Designing a minibinder against a glycosyl hydrolase family 32 domain

The surface this binder covers is a run of beta strands and adjoining loops that mixes aromatic, aliphatic and charged side chains. It belongs to a glycosyl hydrolase family 32 N-terminal domain-containing protein from an unclassified Planctomycetota bacterium.

Target sequence: MIINSDGEYLMYYVYDWYGDNSVRAATSTDGLAWTRFRIIGFKDNSMDPDVIQLDDGSYRIYFVNYLILSDFRSGPLSIHSAVSSDGVTWTYRGIEIQPAEPWERTWVGDPDTVEIGNGSHRMYYYGMDENDNSDIVSAVSQW

Starting binder sequence: SDEEVENFDFDYVAESIERGENLKEVMRLLMELWRSLRERLEEALDSGDTERFARLYALLIRAQLLIVAVYKKLKQ

Predicted structure:
């Protein structure tokens, strides 16, 4: 959830319909009354969305899905990204974070991104190893 | 200090959401918490206090999940 450059609240969230996850969106002027709006460009099984607004006013979103985006749940959960000029139509960009080693991580999820200055962002996310141990880890990217 | 956000009554909020009671007040409390956590996370980042950041980040995720839960209840 963010407050955009126009001072409006934007929330991207997971709607669970009988075990099928989809990303949905809502907006608010005060954080209390919310209005849903339709979005385009997300695959089924997208989870844990985290949105930022870039310096040019466009948006980047990070989300969890299986490593291979298909009709089948293929590979470990990984962090993916998409971009949008308006927050409505999203264009897929690729995998940002994936598990490196089985003994270090079995999945990654729950991304949250903060601006650290001059177009650089730090993402915080959970990594889970084969023993269900988790820790908060981070990566830096430049947009 | 982070006592105010760390002492937030998540149990009261979770129960209120489950019962569908006081949802507007609960949303107000959650949004106040969310705004405070965002400010404190920026401070922890600026100071390089990674342990403080990790504690506050866990609270932020919980607050965001509860905000979504209240929103879904208010739409019913």
């Amino acid at each position: 959830m963010i407050i955009n450059s126009d001072g409006e609240y934007l929330m991207y969230y997971v709607y669970d319909w009988y075990g099928d996850n989809s990303v949905r969106a809502a907006t608010s002027t005060d954080g209390l009354a919310w209005t849903r709006f339709r979005i385009i460009g997300f695959k089924d099984n997208s989870m844990d969305p985290d949105v930022i607004q870039l310096d040019d006013g466009s948006y980047r979103i990070y989300f969890v899905n299986y490593l291979i985006l298909s009709d089948f749940r293929s590979g470990p959960l990984s962090i993916h990204s998409a971009v949008s000029s308006d927050g409505v139509t999203w264009t897929y960009r690729g995998i940002e974070i994936q598990p490196a080693e089985p003994w270090e991580r079995t999945w990654v999820g729950d991304p949250d991104t903060v601006e650290i200055g001059n177009g650089s962002h730090r993402m915080y996310y959970y990594g889970m190893d084969e023993n269900d141990n988790s820790d908060i880890v981070s990566a830096v990217s430049q947009w | 200090s982070d006592e105010e956000v760390e002492n937030f009554d998540f149990d009261y909020v979770a129960e209120s959401i489950e019962r569908g009671e006081n949802l507007k007040e609960v949303m107000r409390l959650l949004m106040e918490l969310w705004r405070s956590l965002r400010e404190r996370l920026e401070e922890a980042l600026d100071s390089g206090d990674t342990e403080r950041f990790a504690r506050l980040y866990a609270l932020l995720i919980r607050a965001q999940l509860l905000i979504v839960a209240v929103y879904k209840k208010l739409k019913q």

The binder has 76 residues and meets the target with helix 3 and helix 4. All structures and outcomes here are computed predictions, untested by experiment. Each mutant is built on, and compared with, the best design so far, called the baseline. Substitutions are always in the binder, and when they come in pairs, the outcome belongs to the pair.

1. Met31Gln + Arg35Val is a predicted loss for binding. In helix 3, Met31 lies against the target's Met1, Tyr9 and Gly31, while Arg35 hydrogen-bonds to Tyr9. The mutant has no reliable pose, so its contacts are unknown. Glutamine probably suits this nonpolar patch less well, and valine's side chain cannot hydrogen-bond.

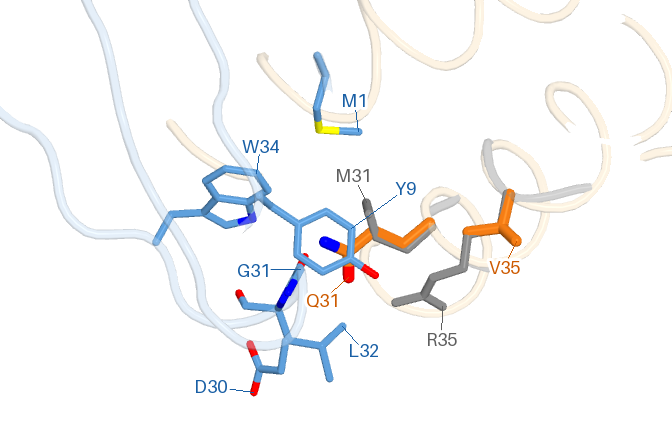
Met31Gln + Arg35Val laid onto the baseline pose near target Met1, Tyr9 and Gly31, with old side chains gray, new ones orange and target residues blue. Throughout, dashed lines are the polar contacts of just the one model drawn; only those that persist from model to model count as bonds in the text.

2. If Met27Phe + Met31Tyr is made, the binder is expected to bind far worse. Met27, also in helix 3, rests on the target's Leu32. With both flexible methionines replaced, the binder cannot be placed with confidence, perhaps because rigid rings adapt poorly to this surface.

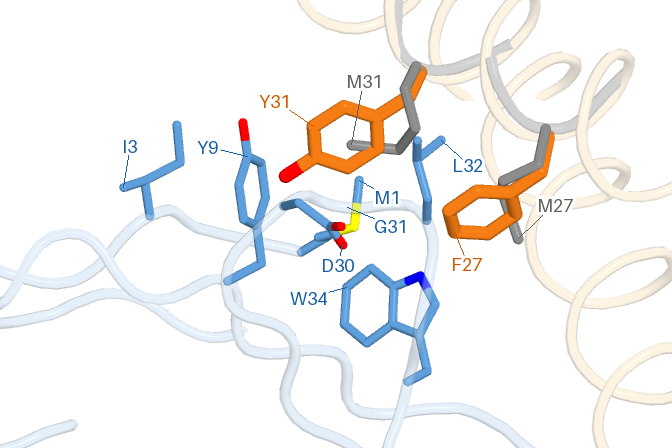
Met27Phe + Met31Tyr laid onto the baseline pose near target Met1, Tyr9 and Leu32.

3. By the model's reckoning, Leu41Arg + Leu65Lys is a far stronger binder than the baseline. Neither leucine touches the target consistently. Now Arg41 in helix 3 forms a salt bridge with the target's Asp112 and touches Val114, while Lys65 in helix 4 pairs with Asp110. The binder's Arg38 and Tyr57 also gain hydrogen bonds to the backbone of target Met1 and Tyr126, respectively. Matching an acidic patch with positive charge is the likely benefit. This mutant becomes the baseline.

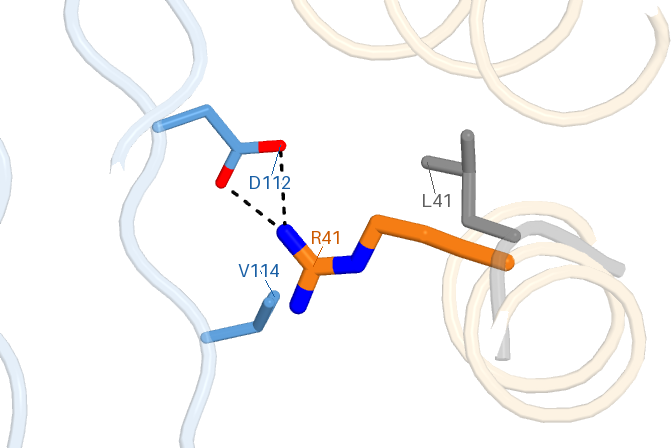
Leu41Arg beside target Asp112 and Val114.

4. As far as predicted binding goes, Arg28Ser + Arg41Asp is highly detrimental. Arg28 in helix 3 only grazes the target's Leu32, but Arg41 supplies the bridge to Asp112. No dependable pose emerges, plausibly because an aspartate here would repel the acid that arginine attracts.

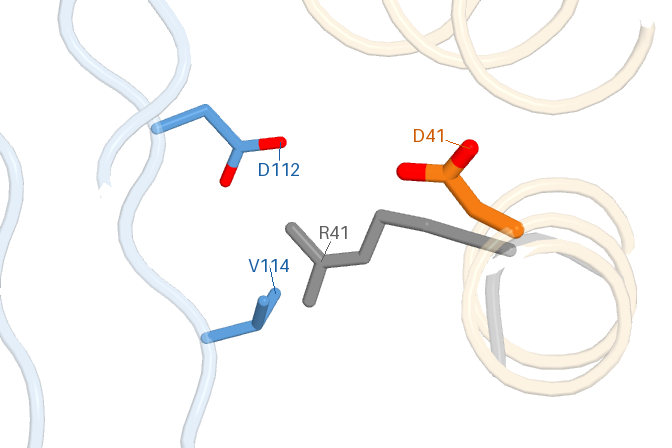
Arg41Asp laid onto the baseline pose near target Asp112 and Val114.

5. Phe53Val + Tyr57Trp is a large predicted loss. Both positions are in helix 4, and valine still touches the target's Tyr124, as phenylalanine does. Tryptophan keeps much of Tyr57's packing but loses its hydrogen bonds to the backbone of target Asp110 and Tyr126. Extra ring area may be a poor exchange for a well-placed hydroxyl.

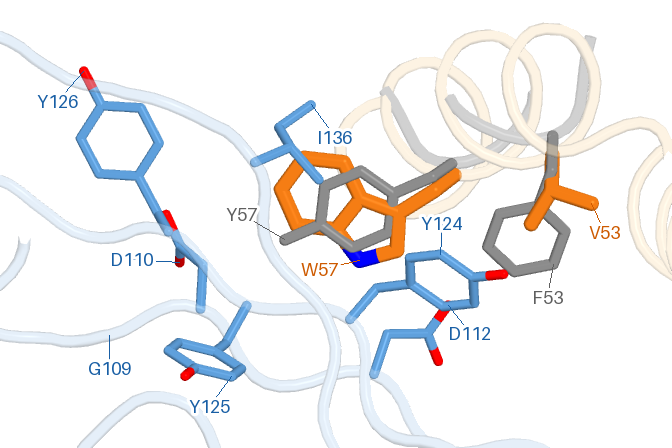
Phe53Val + Tyr57Trp near target Asp110, Asp112, Tyr124 and Tyr126.

6. With Arg38Tyr + Tyr57Phe, the binder is expected to bind far worse. Tyr38 in helix 3 makes no lasting contact, giving up arginine's bond to the target's Met1 backbone. Phe57 sits against target Asp112, Val114 and Tyr124 but has no hydroxyl to offer the backbone. Either loss could be responsible.

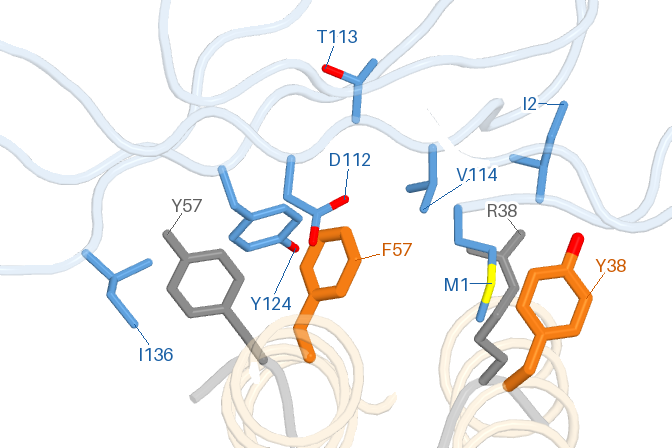
Arg38Tyr + Tyr57Phe near target Met1, Asp112, Val114 and Tyr124.

7. The model makes Tyr57Lys + Gln64Leu a much weaker binder than the baseline. Lysine keeps the hydrogen bond to the target's Asp110 backbone but loses the one to Tyr126. Leu64 in helix 4 settles against target Met1, which glutamine hardly reaches, yet the binder's Trp34 and Arg38 lose contacts at that end of the site. Lysine seems to reproduce only part of tyrosine's role.

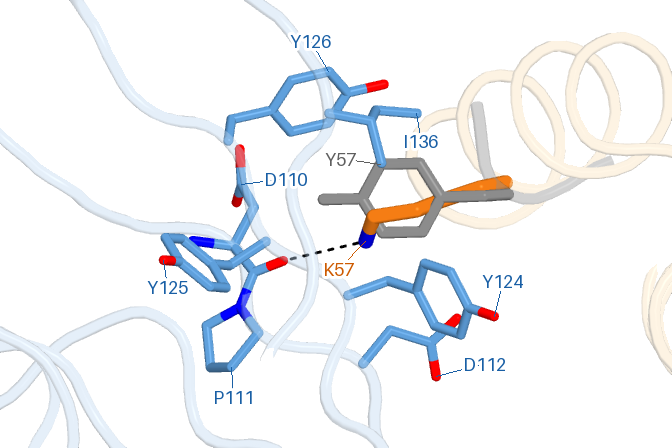
Tyr57Lys among target Asp110, Asp112, Tyr124 and Tyr126.

8. For predicted binding, Leu66Ser + Lys72Gln is beneficial. In helix 4, position 66 has no regular target contact before or after. Gln72 keeps lysine's hydrogen bond to the target's Val14 backbone but no longer leans on Tyr13. The contacts do not explain the gain. Both substitutions enter the baseline.

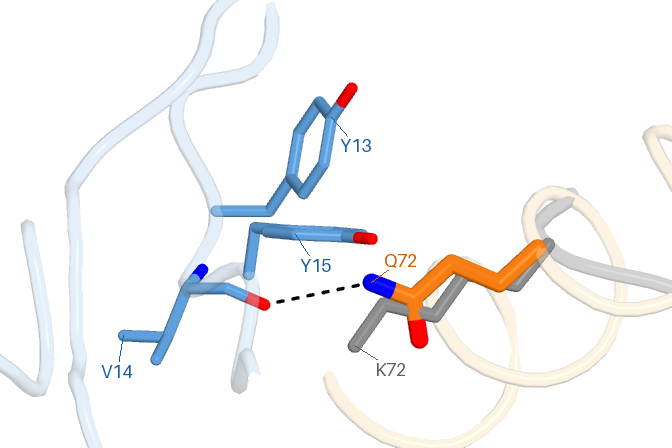
Lys72Gln beside target Tyr13, Val14 and Tyr15.

9. Arg38Gly + Leu45Met is a large computed loss. Met45 in helix 3 keeps leucine's contact with the target's Val114 and adds Tyr124. Glycine, however, drops the bond to the target's Met1 backbone and tends to destabilize helices, which may outweigh the added packing.

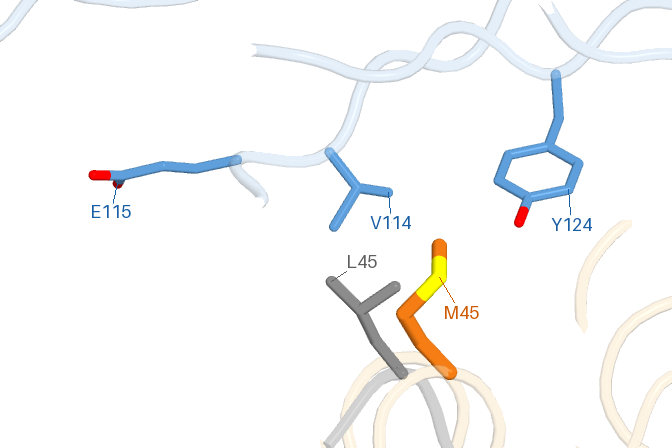
Leu45Met beside target Val114 and Tyr124.

10. If Met27Leu + Leu45Asp is made, binding should be far worse, according to the model. The original side chains cover the target's Leu32 and Val114, and the mutant's pose is uncertain. Branched leucine may fit differently from methionine, and short aspartate may bring charge against Val114 without reaching a partner.

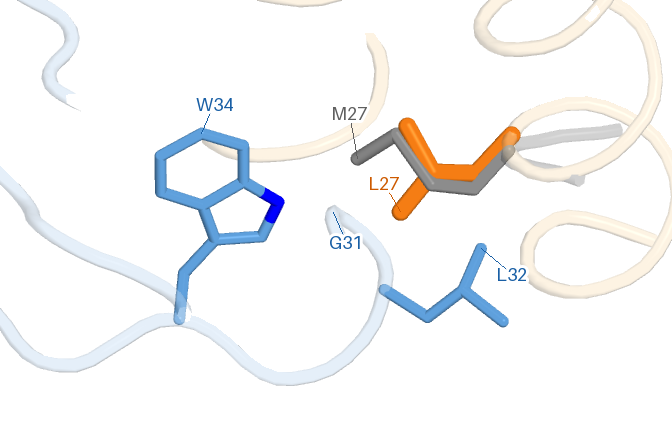
Met27Leu near target Gly31, Leu32 and Trp34.

11. By the model's estimate, Met31Gln + Arg35Ile binds far more weakly than the baseline. Met31 here contacts the target's Met1, Tyr9, Gly31 and Trp34, and Arg35 still bonds to Tyr9. As in mutant 1, no trustworthy pose results, suggesting that the methionine's packing, the arginine's bond or both matter.

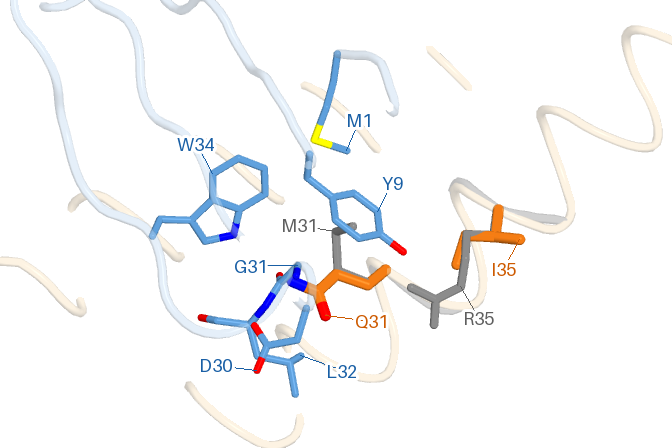
Met31Gln + Arg35Ile laid onto the baseline pose near target Met1, Tyr9 and Trp34.

12. In terms of predicted binding, Met27Phe + Leu60Phe is very harmful. Met27 covers the target's Leu32, whereas Leu60 in helix 4 just brushes Asp112. The mutant finds no convincing position on the target, and crowding by either ring is a possible cause.

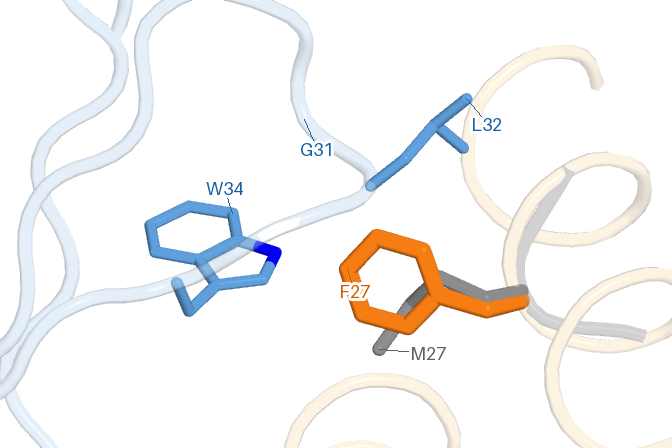
Met27Phe laid onto the baseline pose near target Gly31, Leu32 and Trp34.

13. Arg41Met + Gln72Lys is a major predicted loss. Uncharged Met41 gives up the salt bridge and scarcely meets the target's Asp112. Lys72 keeps the bond to the target's Val14 backbone and regains Tyr13, while the binder's Tyr57 shifts its backbone bond from Tyr126 to Tyr124. The missing charge is a likely cause, though part of mutant 8 is also undone.

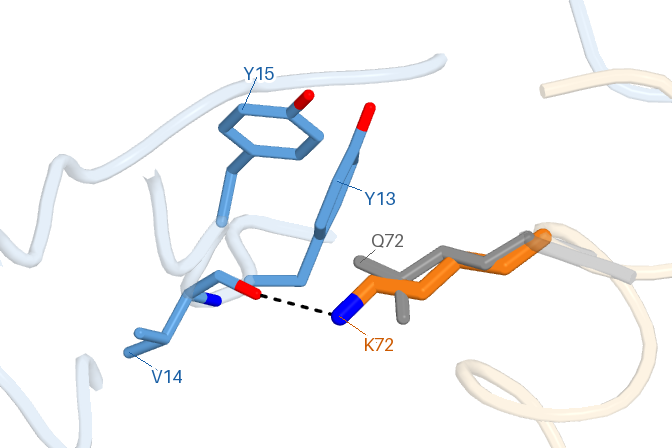
Gln72Lys beside target Tyr13, Val14 and Tyr15.

14. With Arg41Lys + Phe53Trp, the binder is expected to bind worse. Lysine preserves the bridge to the target's Asp112, and tryptophan still meets Tyr124. However, the binder's Tyr57 loses its hold on Tyr125 and the Tyr126 backbone, and its Lys75 comes near the like-charged target Arg36. Keeping charge and aromatic character apparently does not guarantee the same fit.

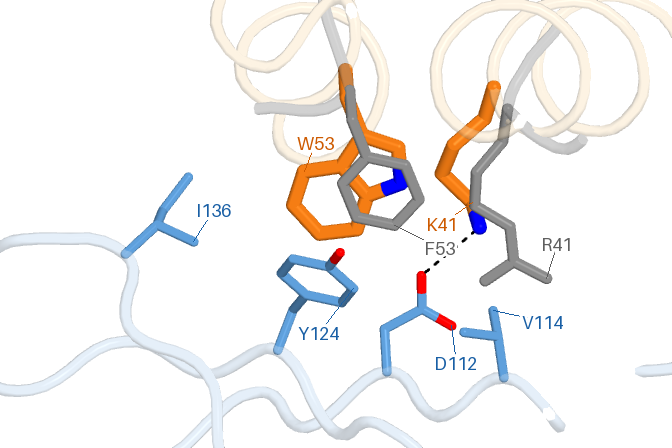
Arg41Lys + Phe53Trp near target Asp112, Val114 and Tyr124.

15. The model rates Met31Leu + Trp34Leu a far weaker binder than the baseline. The binder's Trp34, in helix 3, spans target Met1, Ile2, Ile3 and Tyr9, next to the patch under Met31. The mutant cannot be docked reliably. Leucine is hydrophobic too, so reach and shape probably matter here.

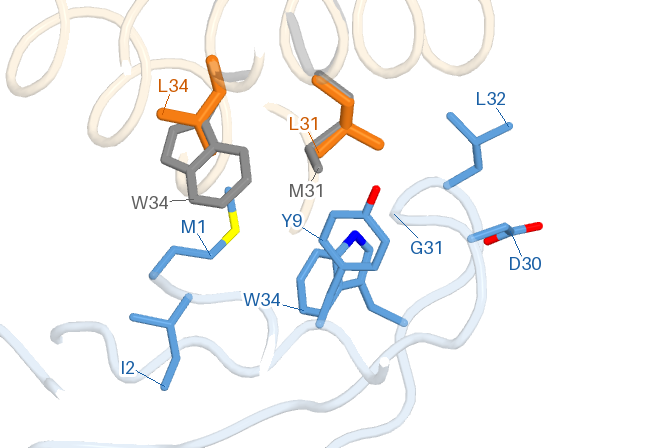
Met31Leu + Trp34Leu laid onto the baseline pose near target Met1, Ile2 and Tyr9.

16. As far as computed binding goes, Arg35Asn + Arg38Glu is strongly detrimental. The arginines hydrogen-bond to the target's Tyr9 and Met1 backbone, respectively, and without them the pose is unresolved. Asparagine may be too short, and glutamate brings negative charge toward an acidic surface.

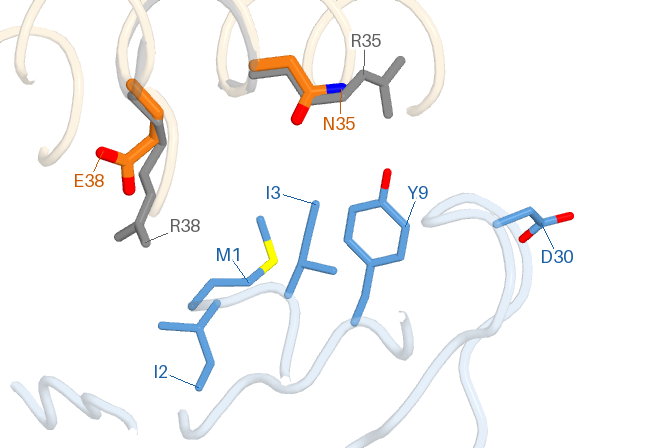
Arg35Asn + Arg38Glu laid onto the baseline pose near target Met1, Ile3 and Tyr9.

17. Arg35Leu + Tyr71Val is a large predicted loss. Leu35 merely skims the target's Ile3 and Tyr9, with no hydrogen bond. In helix 4, Val71 still touches target Met11 and Trp34 but loses tyrosine's packing and hydrogen bond with Tyr13. A new bond from its backbone to target Arg36 seems insufficient compensation.

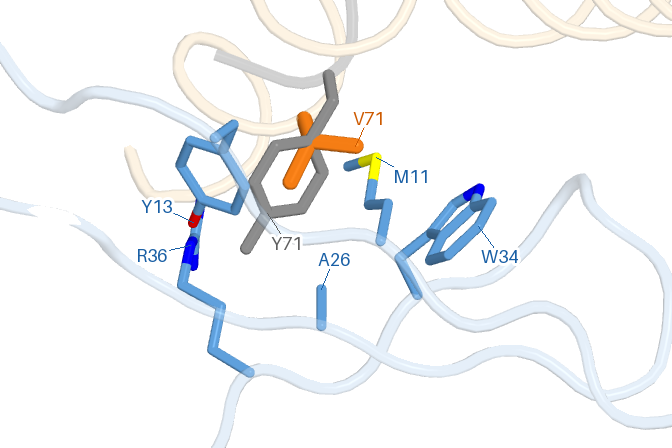
Tyr71Val among target Met11, Tyr13, Trp34 and Arg36.

18. If Arg38Phe + Val68Leu is made, the binder is predicted to bind much worse. Phe38 loses the bond to the target's Met1 backbone and finds no stable replacement. Leu68 in helix 4 touches target Tyr13 as valine does, but the binder's Gln72 loses its bond to Val14. The larger side chain may nudge the helix out of place.

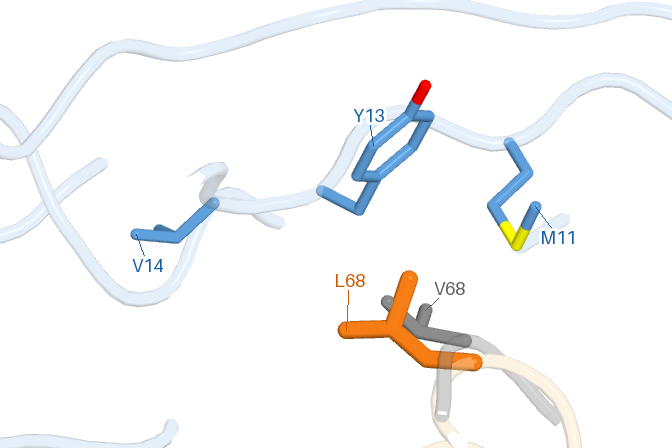
Val68Leu beside target Met11, Tyr13 and Val14.

19. By the model's reckoning, Leu45Glu + Leu74Met is a stronger binder than the baseline. Glu45 keeps leucine's contact with the target's Val114, extends to Ile116, forms a salt bridge with Arg122 and hydrogen-bonds to Tyr124. Position 74 in helix 4 has no steady contact either way. Glutamate is therefore the likelier contributor, its extra length perhaps reaching partners that aspartate in mutant 10 could not. Both substitutions are kept.

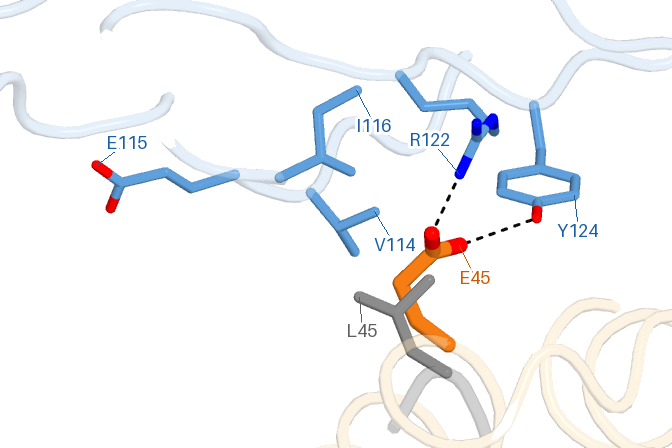
Leu45Glu among target Val114, Ile116, Arg122 and Tyr124.

Mutant 19 is the best design overall, carrying Leu41Arg + Leu45Glu + Leu65Lys + Leu66Ser + Lys72Gln + Leu74Met. It has a confidently modelled interface and is predicted to bind far better than the starting design.

Final binder sequence: SDEEVENFDFDYVAESIERGENLKEVMRLLMELWRSLRERREEAEDSGDTERFARLYALLIRAQKSIVAVYQKMKQ

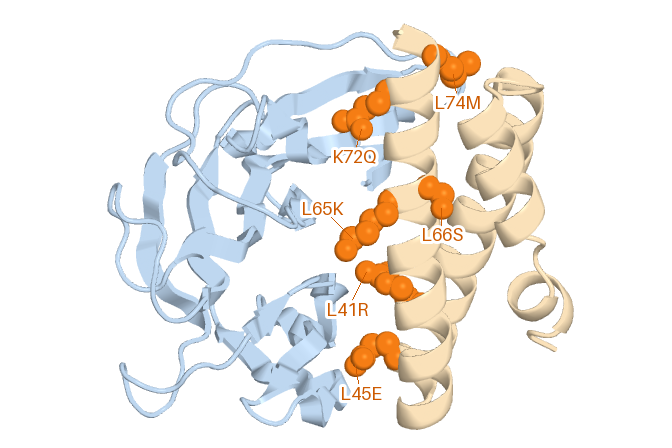
The final complex, with the target pale blue, the binder pale orange and side chains that differ from the start as orange spheres.

The predictions favor long, charged side chains opposite the target's charges: binder Arg41 for Asp112, Lys65 for Asp110 and Glu45 for Arg122. They favor tyrosines where both packing and hydrogen bonding are available, with binder Tyr57 at the backbone of Asp110 and Tyr126, and binder Tyr71 at Tyr13. The binder's Met27, Met31 and broad Trp34 cover the nonpolar patch around target Met1, Tyr9 and Leu32, while its Arg35 bonds to Tyr9. Binder Phe53 and Val68 add packing on Tyr124 and Tyr13, and Gln72 bonds to the Val14 backbone. Arg38 also seems worth keeping, although it has no steady contact in the final model.

Since every substitution comes with a partner, these preferences remain inferences. The predictions argue against aromatic rings at binder positions 27 and 31, shortening the side chains at 34 and 35, removing the positive charge at 41, and replacing either tyrosine with a side chain that does only part of its job.